# Designing a nanobody against an archaeal acylphosphatase

Our target is an acylphosphatase from Archaea: MKKSIRVYITGNIQGIYFRSFIKENSERYNVKGFVRNLEDGRVEVFLEGNSEDVNKMIEVCKIGPKNAQVRDVQTKQEKFQDFKNFKVLHI

We start from this nanobody: QVQLQESGGGLVQPGSSLRLSCAASGFTFDKLFMHWVRQAPGKGPEWVSIISSDGGLGNYATSVKGRFSISRDNPSKTLYLQMNSLRPEDSAVYYCARGNPGSGYYTTGGENFGYRGQGTQVTVSS

Backbone model:
């Protein structure tokens, strides 16, 4: 079963390594979508793929790269968008 | 049918090491991310560590980073926490838990882990 989840991440997380960490792991778990920094200091991640793989990616968001401090992770279910790849978006 | 059993706690002196174990059953252990959480008397639960399903990624609370090491053995369905350089402030009941990715992750210390064991007591006396 496929699903699409929007994730908002709060913490000490807006360094360049956080977004590349998410992209690297999305490829590992075959999950599509995007990651970007938001102006309010959060990171937004859109995750689309098989339900099991998306669940793994949500947990990856809780891990973060070395020295990241993830304080909170909020999720929202979304309609399927049919992303073909995973992209790092710039502000 | 989900069961988690923590063990390996004890009464130790500051600077000591302990290795906690968590035996898991009733679910597909090798497909789930796992956590350690602790709770000291009179405090809310504090998230300690997370490990990915294959054991390749992990992270720690800042209070334990560099002293604690999380690991897992998927064939034996066992999660571990190696605790080095123990301090009195590490005294708590330690729980292993499955992650709950569908309900969000509100705080590192306040997350509701719906599946955890009875816990194992770690006491570090000064």
């Amino acid at each position: 079963m496929k699903k699409s989840i929007r994730v908002y991440i709060t913490g000490n997380i807006q360094g360049i390594y956080f977004r590349s960490f998410i992209k690297e792991n999305s490829e590992r778990y075959n999950v599509k979508g995007f990651v970007r920094n938001l102006e309010d200091g959060r990171v937004e991640v859109f995750l689309e793929g098989n339900s099991e793989d998306v669940n793994k990616m949500i947990e990856v968001c809780k891990i973060g790269p070395k020295n990241a401090q993830v304080r909170d992770v909020q999720t929202k279910q979304e309609k399927f968008q049919d992303f073909k790849n995973f992209k790092v978006l710039h502000i | 049918q989900v069961q988690l059993q923590e063990s390996g706690g004890g009464l130790v002196q500051p600077g000591s090491s302990l290795r906690l174990s968590c035996a898991a059953s009733g679910f597909t252990f090798d497909k789930l991310f796992m956590h350690w959480v602790r709770q000291a008397p009179g405090k809310g639960p504090e998230w300690v560590s997370i490990i990915s399903s294959d054991g390749g990624l992990g992270n720690y609370a800042t209070s334990v980073k560099g002293r604690f090491s999380i690991s897992r053995d998927n064939p034996s369905k066992t999660l571990y926490l190696q605790m080095n350089s123990l301090r009195p402030e590490d005294s708590a009941v330690y729980y292993c838990a499955r992650g709950n990715p569908g309900s969000g992750y509100y705080t590192t210390g306040g997350e509701n882990f719906g599946y955890r064991g009875q816990g194992t007591q770690v006491t570090v006396s000064s």

Everything I say about structures and binding comes from computed predictions, not from measurements.

## Phenylalanine in place of Thr107

We begin in the binder's CDR3 loop, numbering residues sequentially along each chain. Thr107 just grazes the target's Arg71 and Asp72, and we swap it for phenylalanine.

The variant is predicted to bring no gain and no loss. The ring only brushes the target's Lys62, probably too lightly to matter. The starting sequence remains our working design.

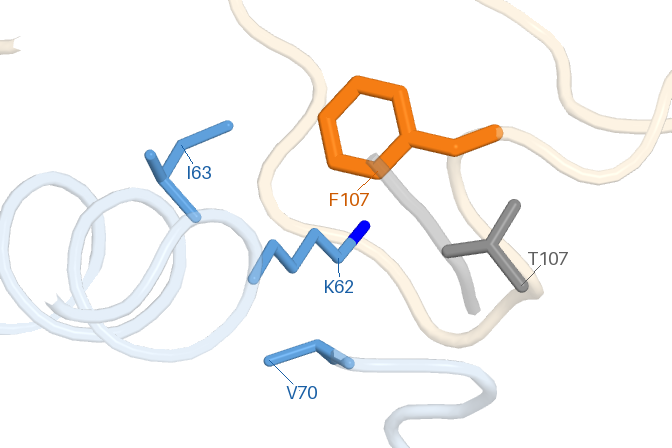
Phenylalanine (orange) in place of Thr107 (gray), with the old binder laid onto the new pose and the target's Lys62, Ile63 and Val70 in blue. Here and below, any dashes link polar atoms that lie close in one sampled model; a bond that most other predictions lack is treated as absent in the text.

## Serine in place of Gly102

In the same loop, Gly102 makes glancing contact with the target's Thr75. This trial gives it serine's small polar side chain.

The swap has essentially no effect on predicted binding. Serine finds no lasting partner on the target, and we keep the glycine.

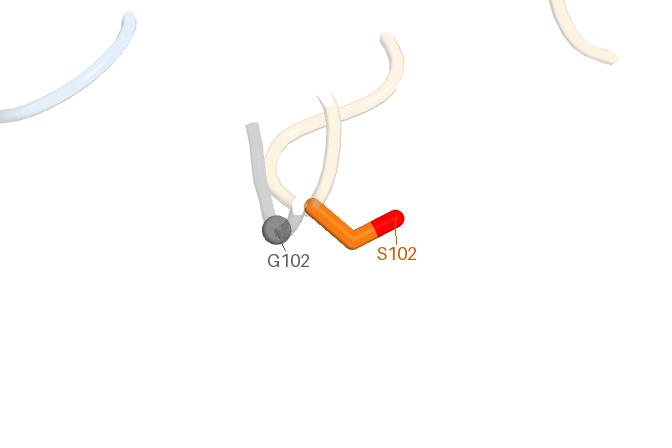
Serine in place of Gly102, with no target residue close enough to draw.

## Glycine in place of Ser52

Over in CDR2, Ser52 lightly touches the target's Ile63. What happens with glycine here?

The interface is expected to become weaker, so serine stays. No reliable pose emerges, leaving us no contacts to explain the loss. Perhaps glycine makes the loop too flexible.

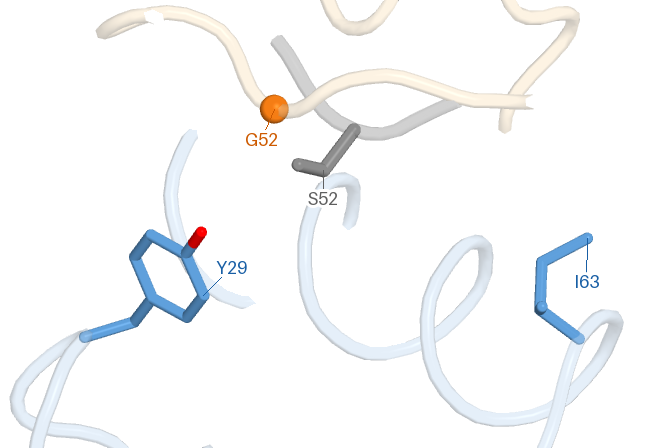
Glycine in place of Ser52, with the target's Tyr29 and Ile63.

## Aspartate in place of Gly102

We return to Gly102 and its faint contact with the target's Thr75, this time with negatively charged aspartate.

This variant is a keeper, predicted to bind far better, and it becomes the working design. Yet Asp102 itself makes no steady contact with the target. Instead, the binder's Ser53 gains side-chain and backbone hydrogen bonds to the target's Glu59, while the binder's Phe33 leaves the target's Lys56, Val60 and Ile63 and settles against Lys62. Since serine brings no such benefit, I suspect the charge acts indirectly, favoring a different seating of the binder.

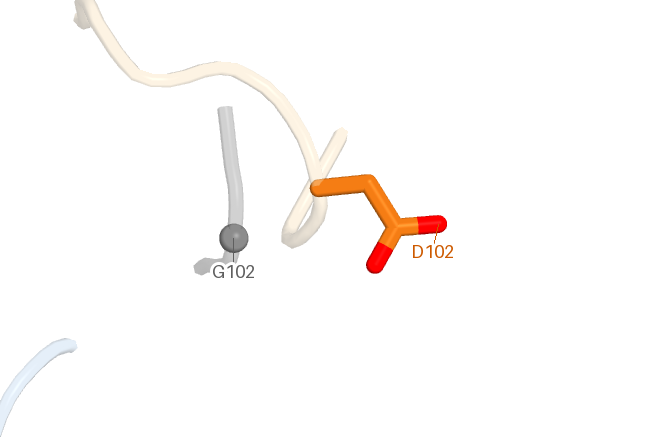
Aspartate in place of Gly102, with no target residue near enough to show.

## Phenylalanine in place of Thr107, alongside Asp102

In our new working design, Thr107 hydrogen bonds to the target's Asp72 and to the backbone of its Arg71. We try phenylalanine again.

The prediction is strongly unfavorable, and we keep threonine. The variant has no dependable pose, plausibly because the ring cannot replace the hydroxyl's bonds. Notice that a swap tolerated earlier can become costly once the residue has a job.

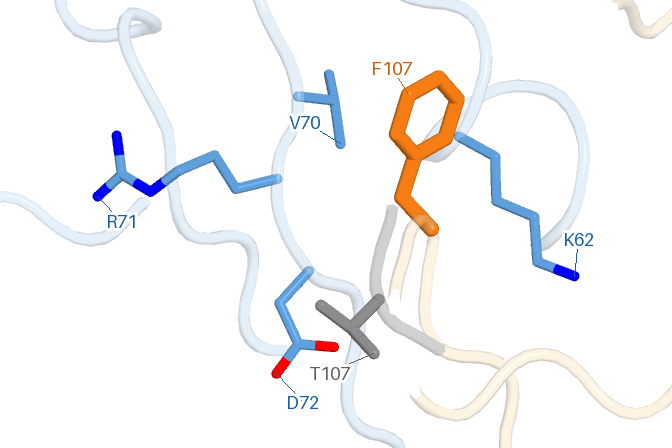
Phenylalanine in place of Thr107, with the target's Lys62, Val70, Arg71 and Asp72.

## Isoleucine in place of Phe33

Phe33, in CDR1, rests against the target's Glu59 and Lys62. Isoleucine is also hydrophobic, but smaller and branched.

With isoleucine, the modelled interface becomes neither stronger nor weaker. The new side chain meets the same two residues, suggesting that this packing needs no aromatic ring. Elsewhere, hydrogen bonds to the target's Gln69, Arg71 and Thr75 disappear, and the contacts don't explain why that costs so little. We stay with phenylalanine.

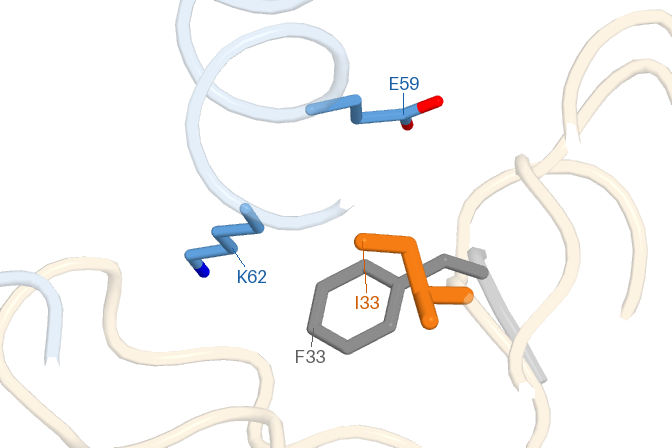
Isoleucine in place of Phe33, with the target's Glu59 and Lys62.

## Histidine in place of Asn59

The binder's Asn59, in CDR2, hydrogen bonds to the target's backbone at Ile63, Pro65 and Ala68. We swap its amide for a histidine ring.

This variant is one to drop, with far worse predicted binding. It cannot be placed on the target with confidence. The compact amide likely fits this stretch of backbone in a way the larger ring cannot copy.

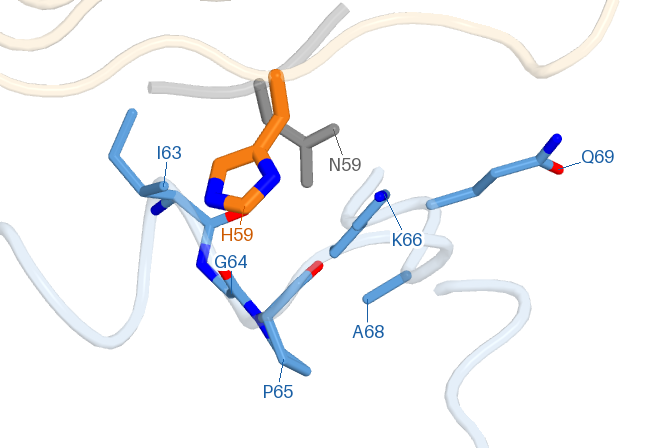
Histidine in place of Asn59, with target residues including Ile63, Pro65 and Ala68.

## Isoleucine in place of Tyr105

Back in CDR3, Tyr105 lies against the target's Asp72 and Gln74 and hydrogen bonds to that aspartate. Let's try isoleucine.

The swap is computed to be highly unfavorable, so tyrosine stays. Isoleucine scarcely reaches Asp72. The binder's Asn100 gains a backbone hydrogen bond to the target's Lys62, but bonds to the target's Gln69 and Thr75 go, as does the packing of the binder's Tyr106 against Lys62. This polar patch seems to suit a long, flat side chain with a hydroxyl tip.

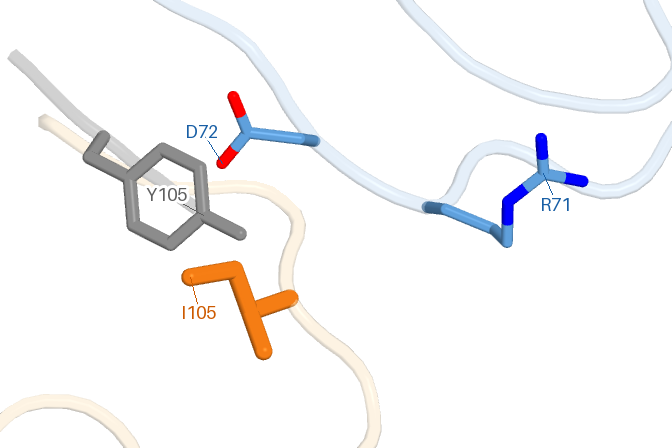
Isoleucine in place of Tyr105, with the old binder laid onto the new pose and the target's Arg71 and Asp72.

## Phenylalanine in place of Tyr106

Next door, Tyr106 presses against the target's Lys62 and Val73 and pairs backbone to backbone with that valine. Phenylalanine removes only its hydroxyl.

Under this swap, the interface is predicted to weaken, and we keep tyrosine. Phenylalanine makes the same contacts, so they don't account for the difference.

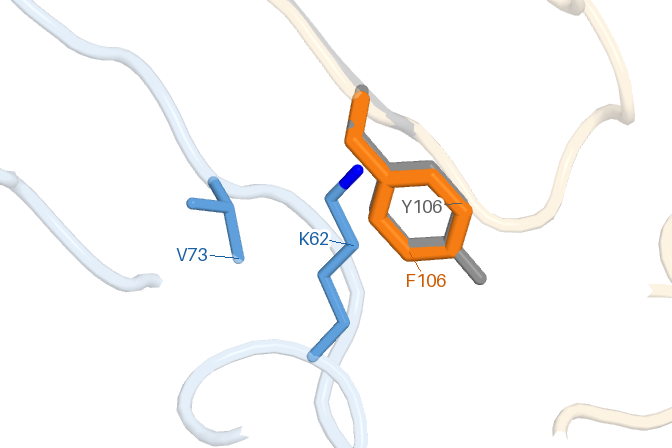
Phenylalanine in place of Tyr106, with the target's Lys62 and Val73.

## Aspartate in place of Gly104

Gly104, also in CDR3, shares a backbone hydrogen bond with Thr75 on a strand of the target. Here we introduce aspartate.

The aspartate variant is a discard, expected to bind far worse. No trustworthy pose appears. One possibility is that a charged group is hard to accommodate so close to the paired backbones.

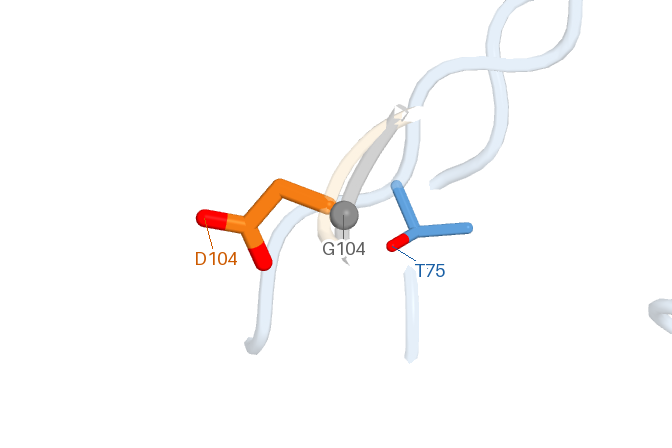
Aspartate in place of Gly104, with the target's Thr75.

## Serine in place of Thr108

Further along the loop, Thr108 pairs its backbone with that of the target's Arg71. Serine keeps the hydroxyl and gives up a methyl group.

For predicted binding, this is very unfavorable, and threonine stays. Serine only skims Arg71. The backbones of the binder's Asn100 and Ser103 gain bonds to the target's Lys62, but its Gly104 and Tyr105 lose their holds on the target's Thr75 and Asp72. Threonine's branching favors extended backbones, which may keep this segment aligned.

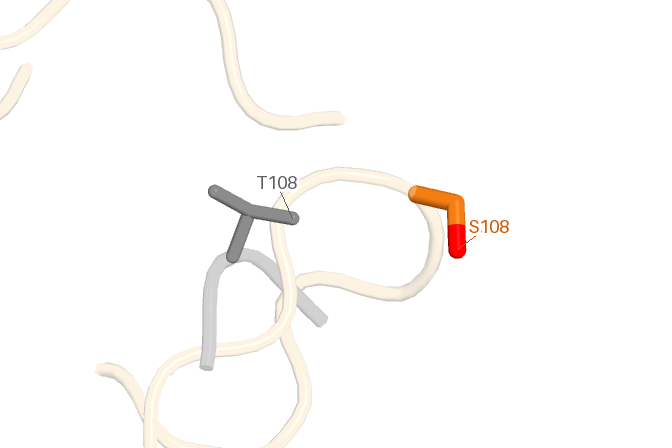
Serine in place of Thr108, with the old binder laid onto the new pose and no target residue close enough to draw.

## Glutamate in place of Thr107

Recall that Thr107 bonds to the target's Arg71 backbone and to its Asp72. Now we put glutamate there.

With glutamate, the interface is expected to become much weaker, so we retain threonine. The pose is uncertain. Like phenylalanine, charged glutamate has no side-chain hydrogen bond to donate, and it may also repel Asp72.

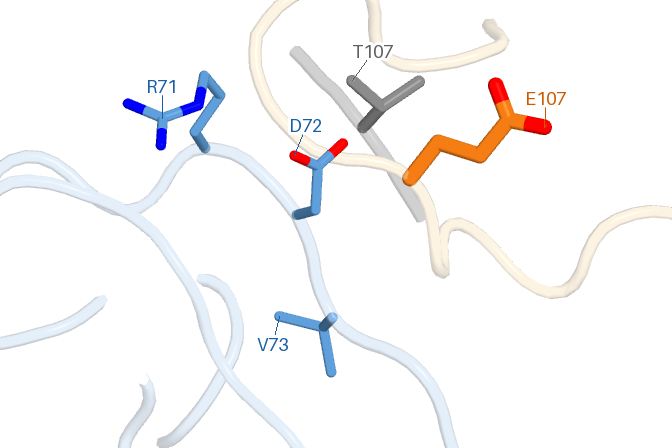
Glutamate in place of Thr107, with the variant laid onto the earlier design's pose and the target's Arg71, Asp72 and Val73.

## Aspartate in place of Gly58

Gly58, in CDR2, sits just within reach of the target's Ile63. This trial makes it aspartate.

We drop this variant, which is modelled to bind far worse. Asp58 does form a salt bridge and a backbone hydrogen bond with the target's Lys66. However, bonds to the target's Gln69, Asp72 and Thr75 are lost, so the local gain seems to come at the expense of the wider fit.

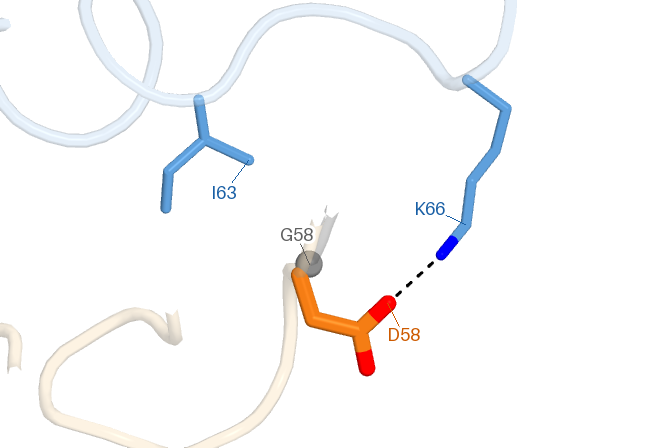
Aspartate in place of Gly58, with the target's Ile63 and Lys66.

## Tyrosine in place of Gly104

Let's revisit Gly104, the backbone partner of the target's Thr75, with tyrosine.

The swap comes out unfavorable in the prediction, and we pass on it. The ring leans on the target's Gln74, but the Thr75 bond is gone. The binder's Tyr105 trades the target's Asp72 for a backbone bond with Val73, and the target's Lys62 gains a bond from the binder's Asn100 while losing its packing with Tyr106. The bulk probably shifts the loop along the strand.

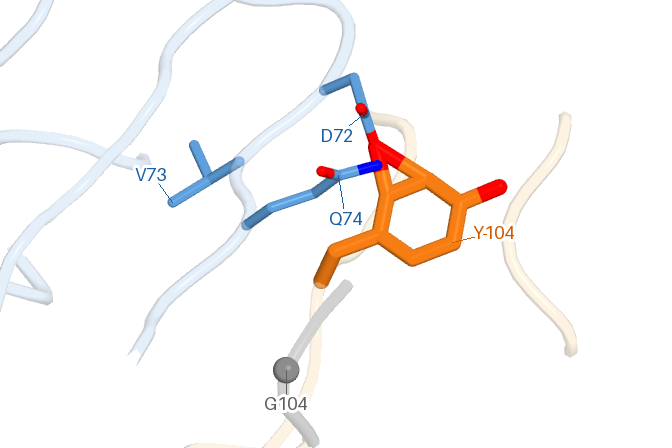
Tyrosine in place of Gly104, with the old binder laid onto the new pose and the target's Asp72, Val73 and Gln74.

## Leucine in place of Tyr106

Tyr106, as we've seen, lies against the target's Lys62 and Val73 and pairs with the valine's backbone. Leucine offers a hydrophobic side chain without a ring.

Under leucine, the computed interface becomes far weaker, and tyrosine stays. There is no convincing pose. Taken with the milder loss for phenylalanine, this suggests that ring and hydroxyl both contribute.

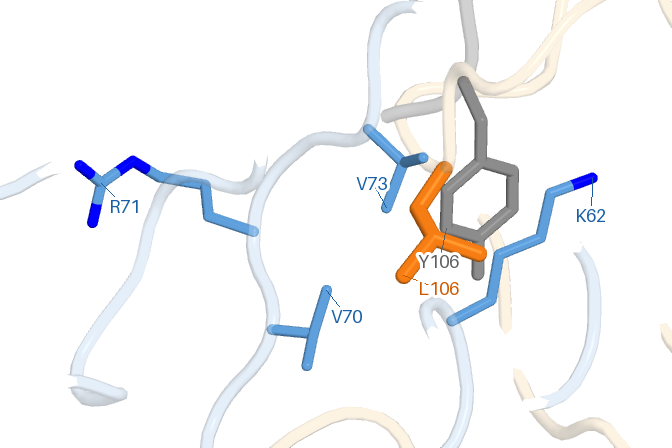
Leucine in place of Tyr106, with the target's Lys62, Val70, Arg71 and Val73.

## Serine in place of Gly104

Gly104 still has its backbone bond to the target's Thr75. This time we swap in serine.

The serine variant is one to keep: it is predicted to bind better, and it becomes the working design. The Thr75 bond survives, and the binder's Thr108 gains a hydrogen bond to the backbone of the target's Val70. My reading is that a small, neutral side chain steadies the loop, where aspartate's charge or tyrosine's bulk disturbs it.

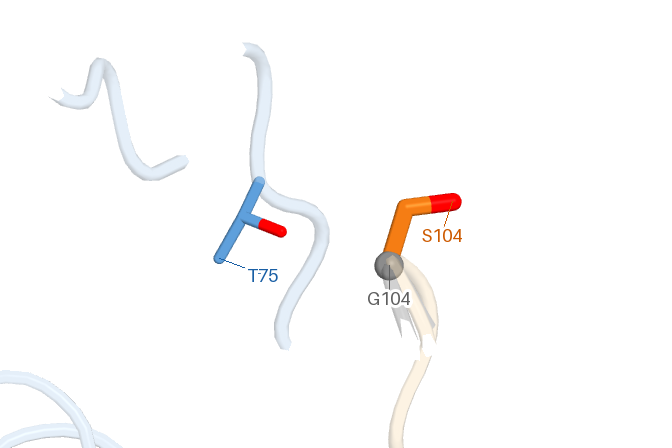
Serine in place of Gly104, with the target's Thr75.

## Arginine in place of Ser53

Ser53, in CDR2, hydrogen bonds to Lys56 and Glu59 on a target helix, and its backbone also bonds to Glu59. We try long, positively charged arginine.

The predicted effect is sharply unfavorable, so we keep serine. Arginine forms salt bridges with the target's Glu52 and Glu59 and retains the backbone bond. Both it and the binder's Ser52 lie against Glu59, but the Lys56 bond is lost. These contacts hardly explain so large a fall, though crowding or repulsion from Lys56 may contribute.

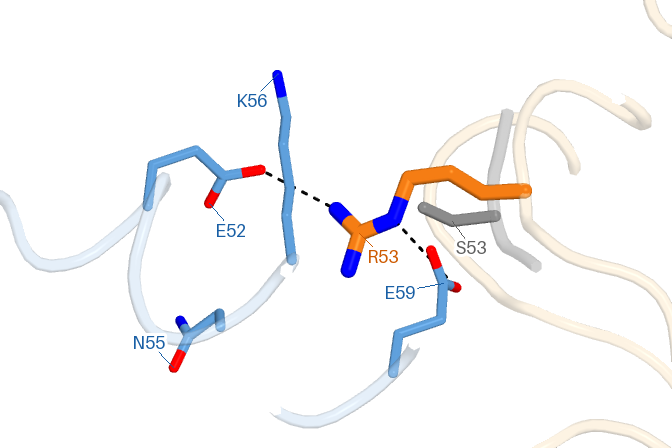
Arginine in place of Ser53, with the target's Glu52, Asn55, Lys56 and Glu59.

## Threonine in place of Gly58

We come back to Gly58, in slight contact with the target's Ile63, and try uncharged threonine.

With this swap, the interface is predicted to become much weaker, and glycine stays. Threonine also just brushes Ile63, so the contacts offer no explanation. Since aspartate fares badly too, the loop may need a backbone shape that glycine adopts most easily.

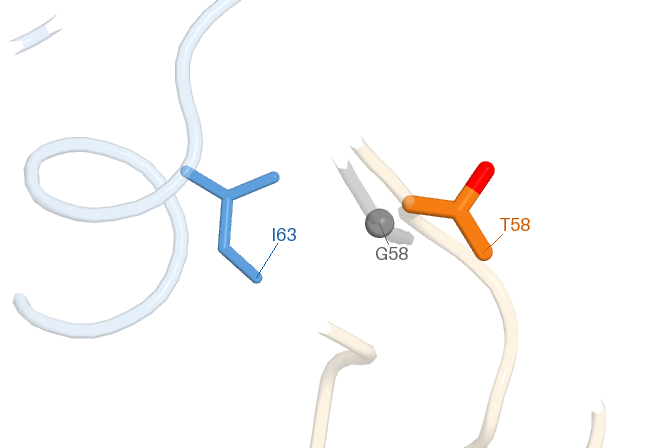
Threonine in place of Gly58, with the target's Ile63.

## Aspartate in place of Gly102 with serine in place of Gly104

The best design overall carries these two swaps: QVQLQESGGGLVQPGSSLRLSCAASGFTFDKLFMHWVRQAPGKGPEWVSIISSDGGLGNYATSVKGRFSISRDNPSKTLYLQMNSLRPEDSAVYYCARGNPDSSYYTTGGENFGYRGQGTQVTVSS

It is predicted to bind far better than the starting nanobody, and its interface is modelled with confidence.

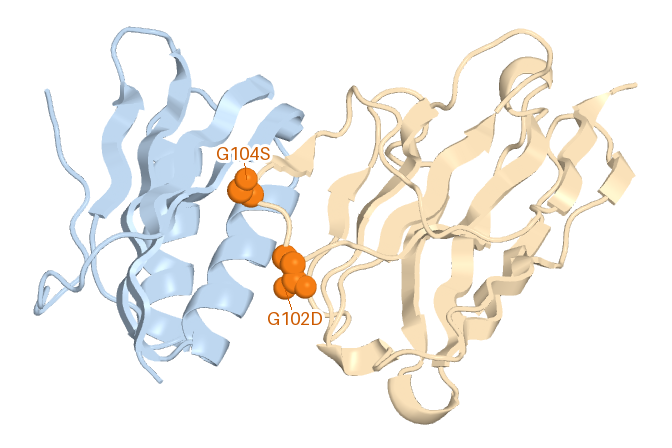
The whole final complex, with the target pale blue, the binder pale orange and the side chains of the binder's Asp102 and Ser104 as orange spheres.

So what does this target want? The predictions favor a CDR3 that runs along its strand, with the binder's Ser104, Tyr106 and Thr108 pairing backbones with the target's Thr75, Val73 and Arg71. They favor a small, neutral residue at 104, tyrosines at 105 and 106 for packing, and threonines at 107 and 108 for hydrogen bonding. Aspartate is preferred at 102, apparently for an indirect effect.

In CDR2, they favor small, polar Ser53 beside the target's Lys56 and Glu59, glycine at 58, and the amide of Asn59 against the target's backbone. The binder's hydrophobic Ile50 and Leu57 cover the target's Ile63, and its framework residues Tyr60 and Lys65 add hydrogen bonds, though no trial tests those four. In CDR1, either phenylalanine or isoleucine serves at 33.

The predictions argue against bulk or negative charge at 104, against trimming the tyrosines at 105 and 106, and against replacing the threonines that follow them. They also discourage chasing salt bridges from 53 or 58, where new charge pairs form and predicted binding still falls steeply.